# A Nanobody Against an Aquimarina DUF4174 Protein

The target is a DUF4174 domain-containing protein from Aquimarina: MKTLILLLTMLPIVSFSQDLDKHRWEDRLILVLADSYKNPKLVKQLKQFKNKSKSLEDRKLIVYQITPNSYQTGIDKNTSTKSNAVYKVYNPSNEDFKIILIGLDGSIKLKSNKVLLSTQIFDQIDQMPMRRQELRIKN

The starting nanobody is: QLQLVESGGGLVQAGGSLRLSCTASGSTGSMGWFRQGPGKEREFVAVITGRGNNLYYVDSVKGRFTISRDNAKNTLYLQMNSLKSEDTAVYYCAAFPRRISSTTYWGKGTRVTVSS

In silico complex, binder last:
Amino acid sequence: MKTLILLLTMLPIVSFSQDLDKHRWEDRLILVLADSYKNPKLVKQLKQFKNKSKSLEDRKLIVYQITPNSYQTGIDKNTSTKSNAVYKVYNPSNEDFKIILIGLDGSIKLKSNKVLLSTQIFDQIDQMPMRRQELRIKN
Amino acid sequence: QLQLVESGGGLVQAGGSLRLSCTASGSTGSMGWFRQGPGKEREFVAVITGRGNNLYYVDSVKGRFTISRDNAKNTLYLQMNSLKSEDTAVYYCAAFPRRISSTTYWGKGTRVTVSS
């Protein structure tokens, strides 16, 4: 009797962390998940965004560095927030490195266990319908 | 908790206009409209951010529909012009609160029928 209700609530629920709910429809997210902030792939991935602040800002991109016990915002050293919830949601298999692009609607648009070029990420975003709307308004 | 009440649906001739309203029981972040046509899944129609500074539409309604909000009244609007038969659907208000424990909140829907 209650099976359909449970299935409906499970099916429409997006696996979007509650800590990140504030960004839905406001920002796009780059989640860089690793076992530590010193992980070589994490460091290499953040280098891809160095000197790209205008390109990130133009695309409403917020970068998160996420470890099993904390996360921090941005590509530079910053204050960490203690949390295991974001890591559990986006890296439940505990891979040593993962990068995830989250669109404005909160859905995953790109996922990789390898470091991505900033141009690969930007090109992916620039083909999205809502990004195209942003670009048309600018032009 | 957060309650969303839609109004403004009805029967309208193709080419006509309707204005939908959605009143929230409290302040919230971004809000939007979704719709579900007969035999179809619920689809995105439009969204407006909490400050009202960004608006997004599905391509099929762009130029015909306008989303807006009045934060003082906790009310979301959808002005629907140049209505087509394919716009026939139940229209749902959605809210995306910024609270840590929150999920997407949905209204019960308001039916829009566009006749030829």

The site comprises a target loop bearing R24, W25, E26 and D27, neighboring loop residues K60 and L104, and helical stretches around Q18 and M130. At the outset, binder F44 and V47 rest against target W25, and binder R98 forms a salt bridge with target E26. Numbering is sequential along each chain and follows no antibody scheme.

All structures and binding effects here are computed predictions, not laboratory measurements. Each mutant is made from, and compared with, the best design so far, called the incumbent.

## CDR3 and CDR1

P97→H replaces a CDR3 proline that only grazes target D21. The mutant scores level with the incumbent, which stays. Histidine grazes the same aspartate, and binder T104 loses its hydrogen bond to target R24, suggesting that this bond contributes little.

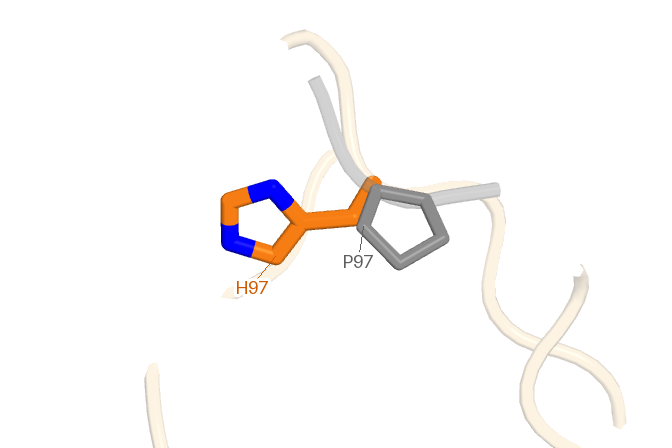
P97→H, with the old side chain gray and the new one orange; target residues, blue in other close-ups, are too distant to be drawn. The close-ups each come from a single predicted structure, whose polar contacts are dashed; the text follows the consensus of the predictions, so the two can differ.

T103→S removes a methyl group from a residue with no steady target contact. It is predicted to impair binding severely and is discarded. No reliable pose emerges, and the contacts do not explain the loss; the branched threonine may help shape CDR3.

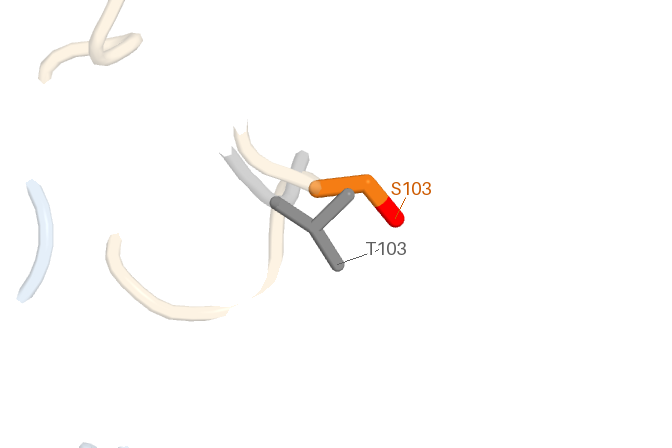
T103→S laid onto the incumbent's pose, with no target residue near enough to draw.

S30→T enlarges a CDR1 serine that lies against target W25 and hydrogen-bonds to target E26. Predicted binding is essentially unchanged, so serine stays. Threonine keeps the tryptophan contact without the hydrogen bond, which implies that the bond is dispensable.

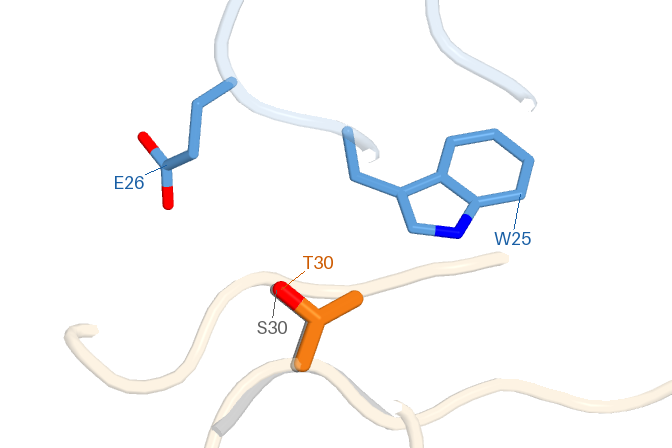
S30→T beside target W25 and E26, with the old binder laid onto the new pose.

S101→G strips the side chain from a CDR3 residue that brushes target Q18. The mutant scores below the incumbent and is dropped. It cannot be placed with confidence, perhaps because glycine makes the loop too flexible.

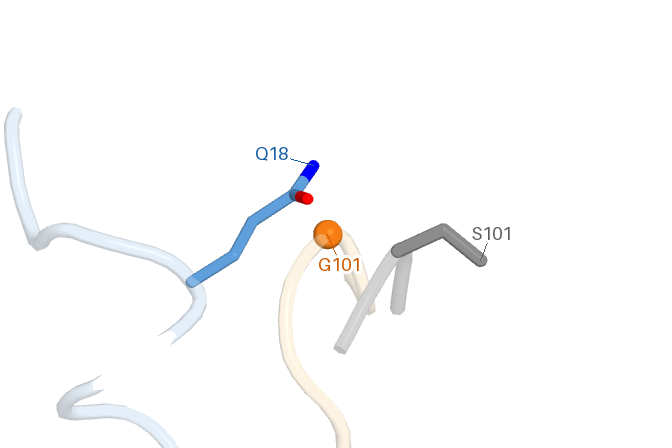
S101→G laid onto the incumbent's pose near target Q18.

## The aromatic contacts

Y56→T alters a tyrosine just beyond CDR2 that nestles against target L104, M130 and E134 and hydrogen-bonds to that glutamate. The mutation is predicted to diminish binding sharply, and tyrosine is retained. The mutant has no dependable pose. Threonine also has a hydroxyl, but is probably too short to reach the carboxylate or cover the nonpolar patch.

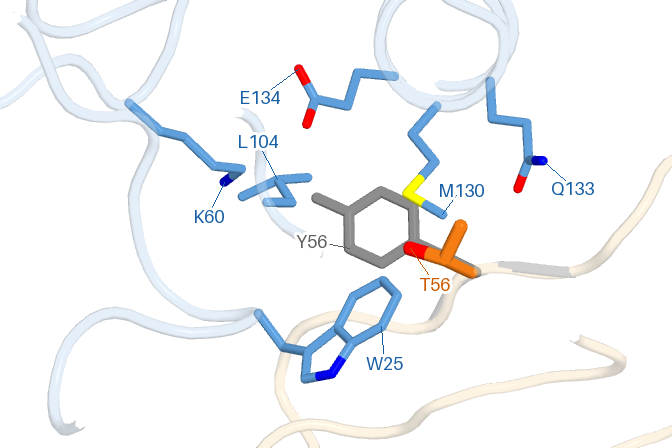
Y56→T laid onto the incumbent's pose among target W25, K60, L104, M130, Q133 and E134.

F96→L replaces a CDR3 ring that leans on target R24 and W25. This mutant scores far below the incumbent and is set aside. Its placement is uncertain. Leucine is hydrophobic too, but likely fits the flat guanidinium and indole groups less well than a phenyl ring does.

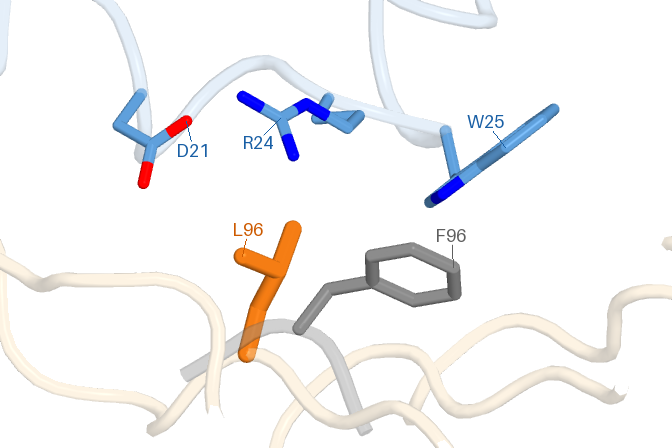
F96→L with target D21, R24 and W25.

## From the tip of CDR3 to its base

I100→A trims an isoleucine in glancing contact with target Q18 and D19. It is predicted to improve binding, and the mutant becomes the incumbent. Alanine makes no steady target contact, so the gain may come from removing a bulky, greasy group from beside a polar surface.

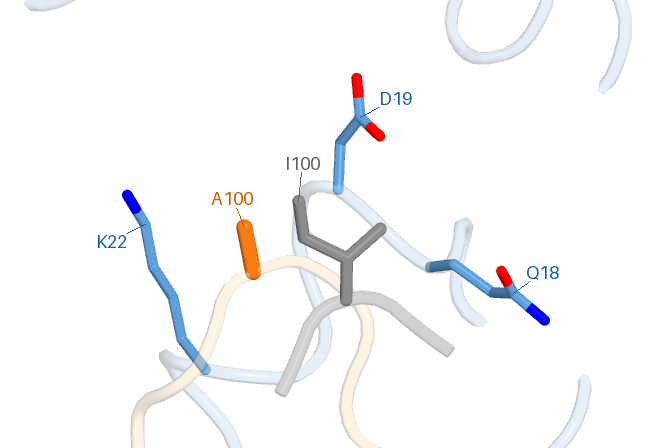
I100→A near target Q18, D19 and K22.

R99→Y exchanges an arginine that has no consistent partner on the target. The mutant scores below the new incumbent, so arginine remains. Tyrosine skims target K22, the pose shifts, and binder K62 comes to rest on target Q133. These contacts do not explain the decline, though losing a positive charge near an acidic loop could contribute.

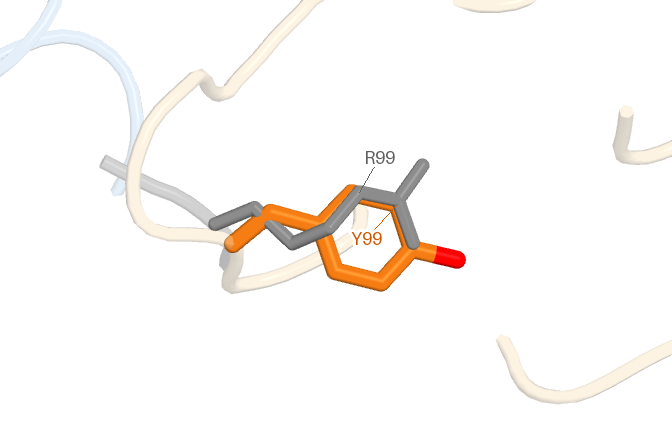
R99→Y, with no target residue close enough to appear.

F96→H puts another aromatic ring in place of the one lying against target R24 and W25. It is predicted to impair binding greatly and is rejected. No convincing pose is found. Taken with the leucine result, this suggests that the position needs a side chain both aromatic and nonpolar.

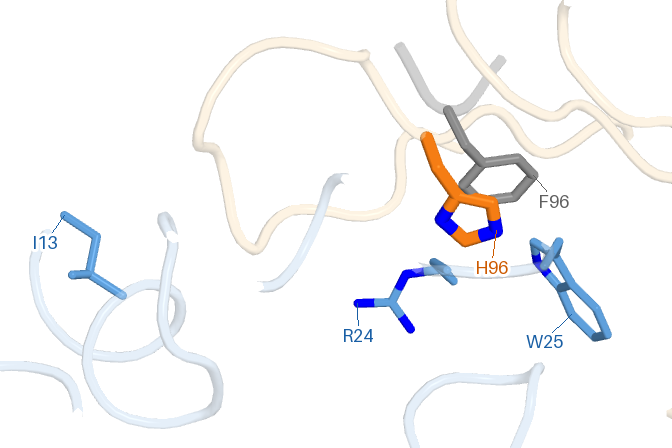
F96→H with target I13, R24 and W25.

## CDR1 and CDR2 around target E26

S30→P removes the hydroxyl of a serine that, in this incumbent, hydrogen-bonds to target E26. The mutant scores above the incumbent and replaces it. Proline fits against both W25 and E26 of the target, while the pose shifts and binder R51 loses a salt bridge it had made with E26. Since threonine made little difference here, proline's compact ring or its stiffening of CDR1 probably supplies the benefit.

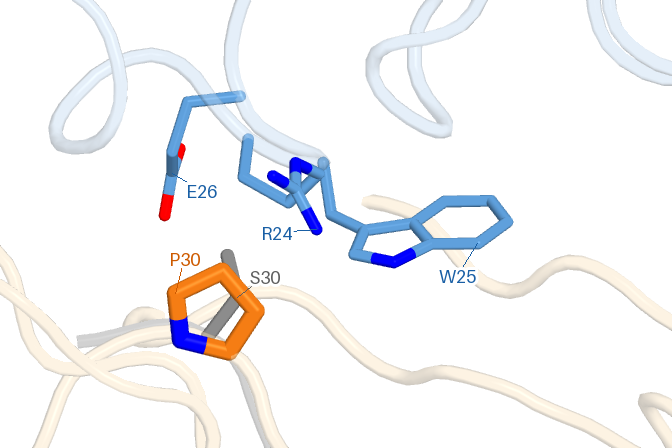
S30→P beside target R24, W25 and E26.

T49→R lengthens a CDR2 residue that by now has only light contact with target W25 and E26. It is predicted to boost binding and is carried forward. Arginine lies along target E26, forming a salt bridge to its carboxylate and a hydrogen bond to its backbone. Binder R51 also gains packing, a backbone hydrogen bond and a salt bridge there. This network apparently outweighs any repulsion from target K60, which the new arginine also touches.

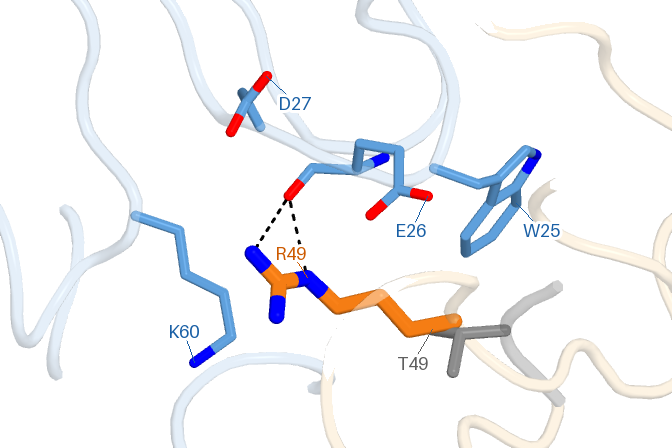
T49→R with target W25, E26, D27 and K60.

G50→A adds a methyl group to the glycine between these arginines, whose backbone hydrogen-bonds to target E26. The mutation is predicted to diminish binding, and glycine stays. Alanine scarcely meets the glutamate, and binder positions 50 and 51 both lose their backbone bonds to it. A new hydrogen bond from binder N54 to target K60, and packing of binder R98 against target E26, seem insufficient compensation.

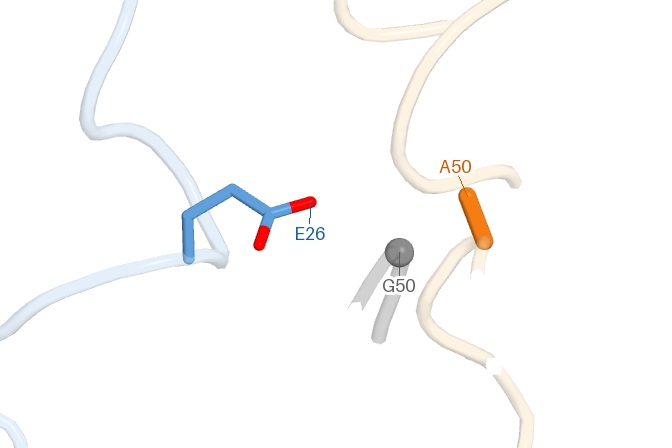
G50→A next to target E26.

G50→D gives the same backbone partner of target E26 an acidic side chain. The mutant scores about even with the incumbent and is not adopted. Aspartate preserves the backbone bond despite the nearby like charge, and binder S102 gains contact with target Q18. Keeping that bond therefore appears to matter more than keeping the residue small.

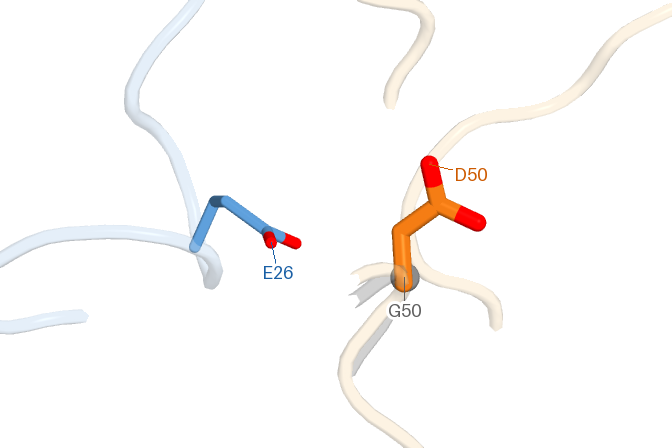
G50→D next to target E26.

R49→K keeps the charge of the arginine that grips the side chain and backbone of target E26 and abuts target K60. The mutant scores far below the incumbent, which is retained. No trustworthy pose results. Charge alone seems inadequate, as lysine lacks the reach and the spread of hydrogen-bond donors that arginine offers.

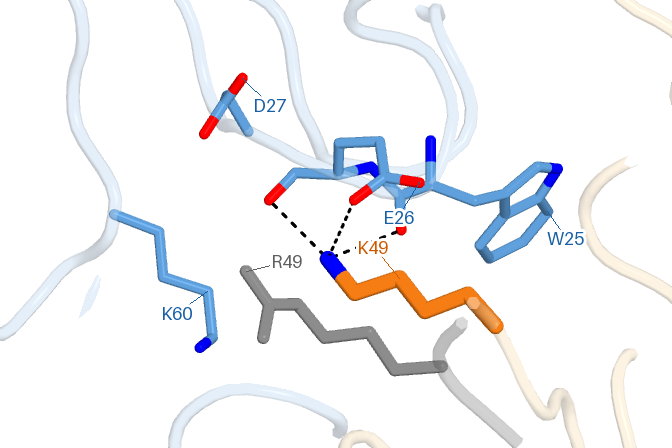
R49→K with target W25, E26, D27 and K60.

P30→E substitutes an acid for the proline seated against target W25 and E26. It is predicted to impair binding severely, so proline stays. The pose is unresolved, but glutamate plausibly repels target E26 while also giving up the ring's packing and rigidity.

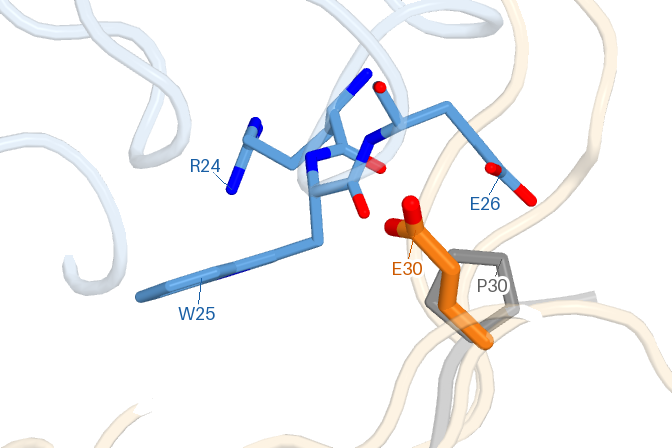
P30→E laid onto the incumbent's pose beside target R24, W25 and E26.

R51→H replaces an arginine that forms salt bridges with target E26 and D27, and also meets E26 through packing and a backbone hydrogen bond. The mutant scores below the incumbent and is not kept. Histidine holds only the backbone bond. Binder R98 gains packing against target E26 and a salt bridge to D27, but evidently cannot make up for a shorter, mostly neutral residue at position 51.

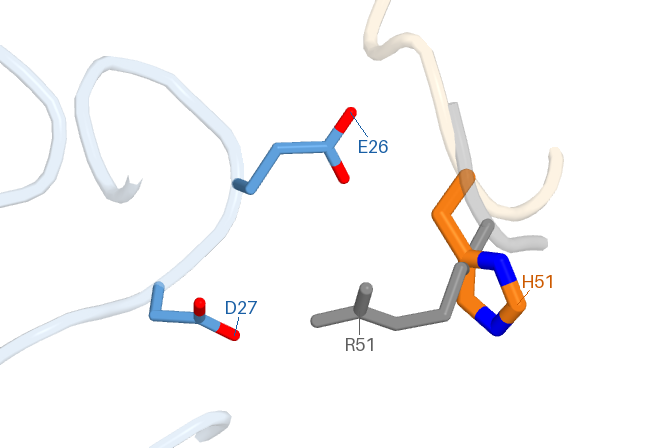
R51→H with target E26 and D27.

## The interface as a whole

The best design of the series carries S30→P + T49→R + I100→A. It scores far above the starting nanobody, and its interface is predicted with moderate confidence.

Its sequence is: QLQLVESGGGLVQAGGSLRLSCTASGSTGPMGWFRQGPGKEREFVAVIRGRGNNLYYVDSVKGRFTISRDNAKNTLYLQMNSLKSEDTAVYYCAAFPRRASSTTYWGKGTRVTVSS

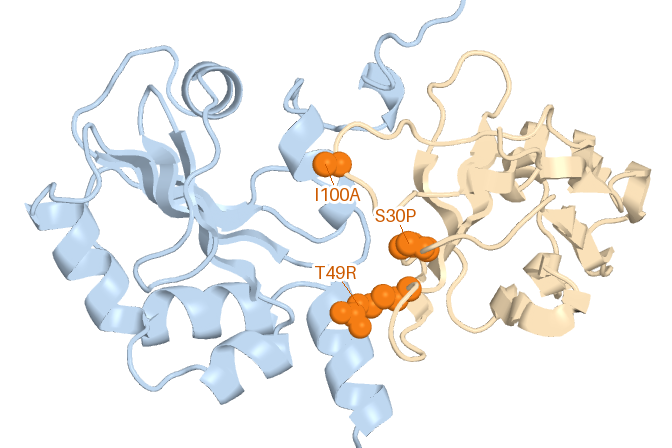
The final complex, with the target pale blue, the binder pale orange and the side chains that differ from the start as orange spheres.

The predictions favor a binder that surrounds target W25 with nonpolar side chains and target E26 with hydrogen-bond donors and positive charge. Binder P30, F44, V47, Y56 and F96 enclose the tryptophan. Among the residues tried, proline suits position 30, phenylalanine position 96, and tyrosine position 56, where it also reaches target L104, M130 and E134. On the acidic side, the models prefer arginines at binder positions 49 and 51, with the backbone bonds from 50 and 51 to target E26 intact. At the CDR3 tip, they prefer alanine to isoleucine at 100.

The predictions disfavor an acid at binder position 30, smaller or more polar substitutes for the aromatics at 56 and 96, lysine at 49, alanine at 50 and histidine at 51. They also favor keeping binder R99, S101 and T103, where mutations cost predicted binding even though the original residues had little or no contact with the target when tested.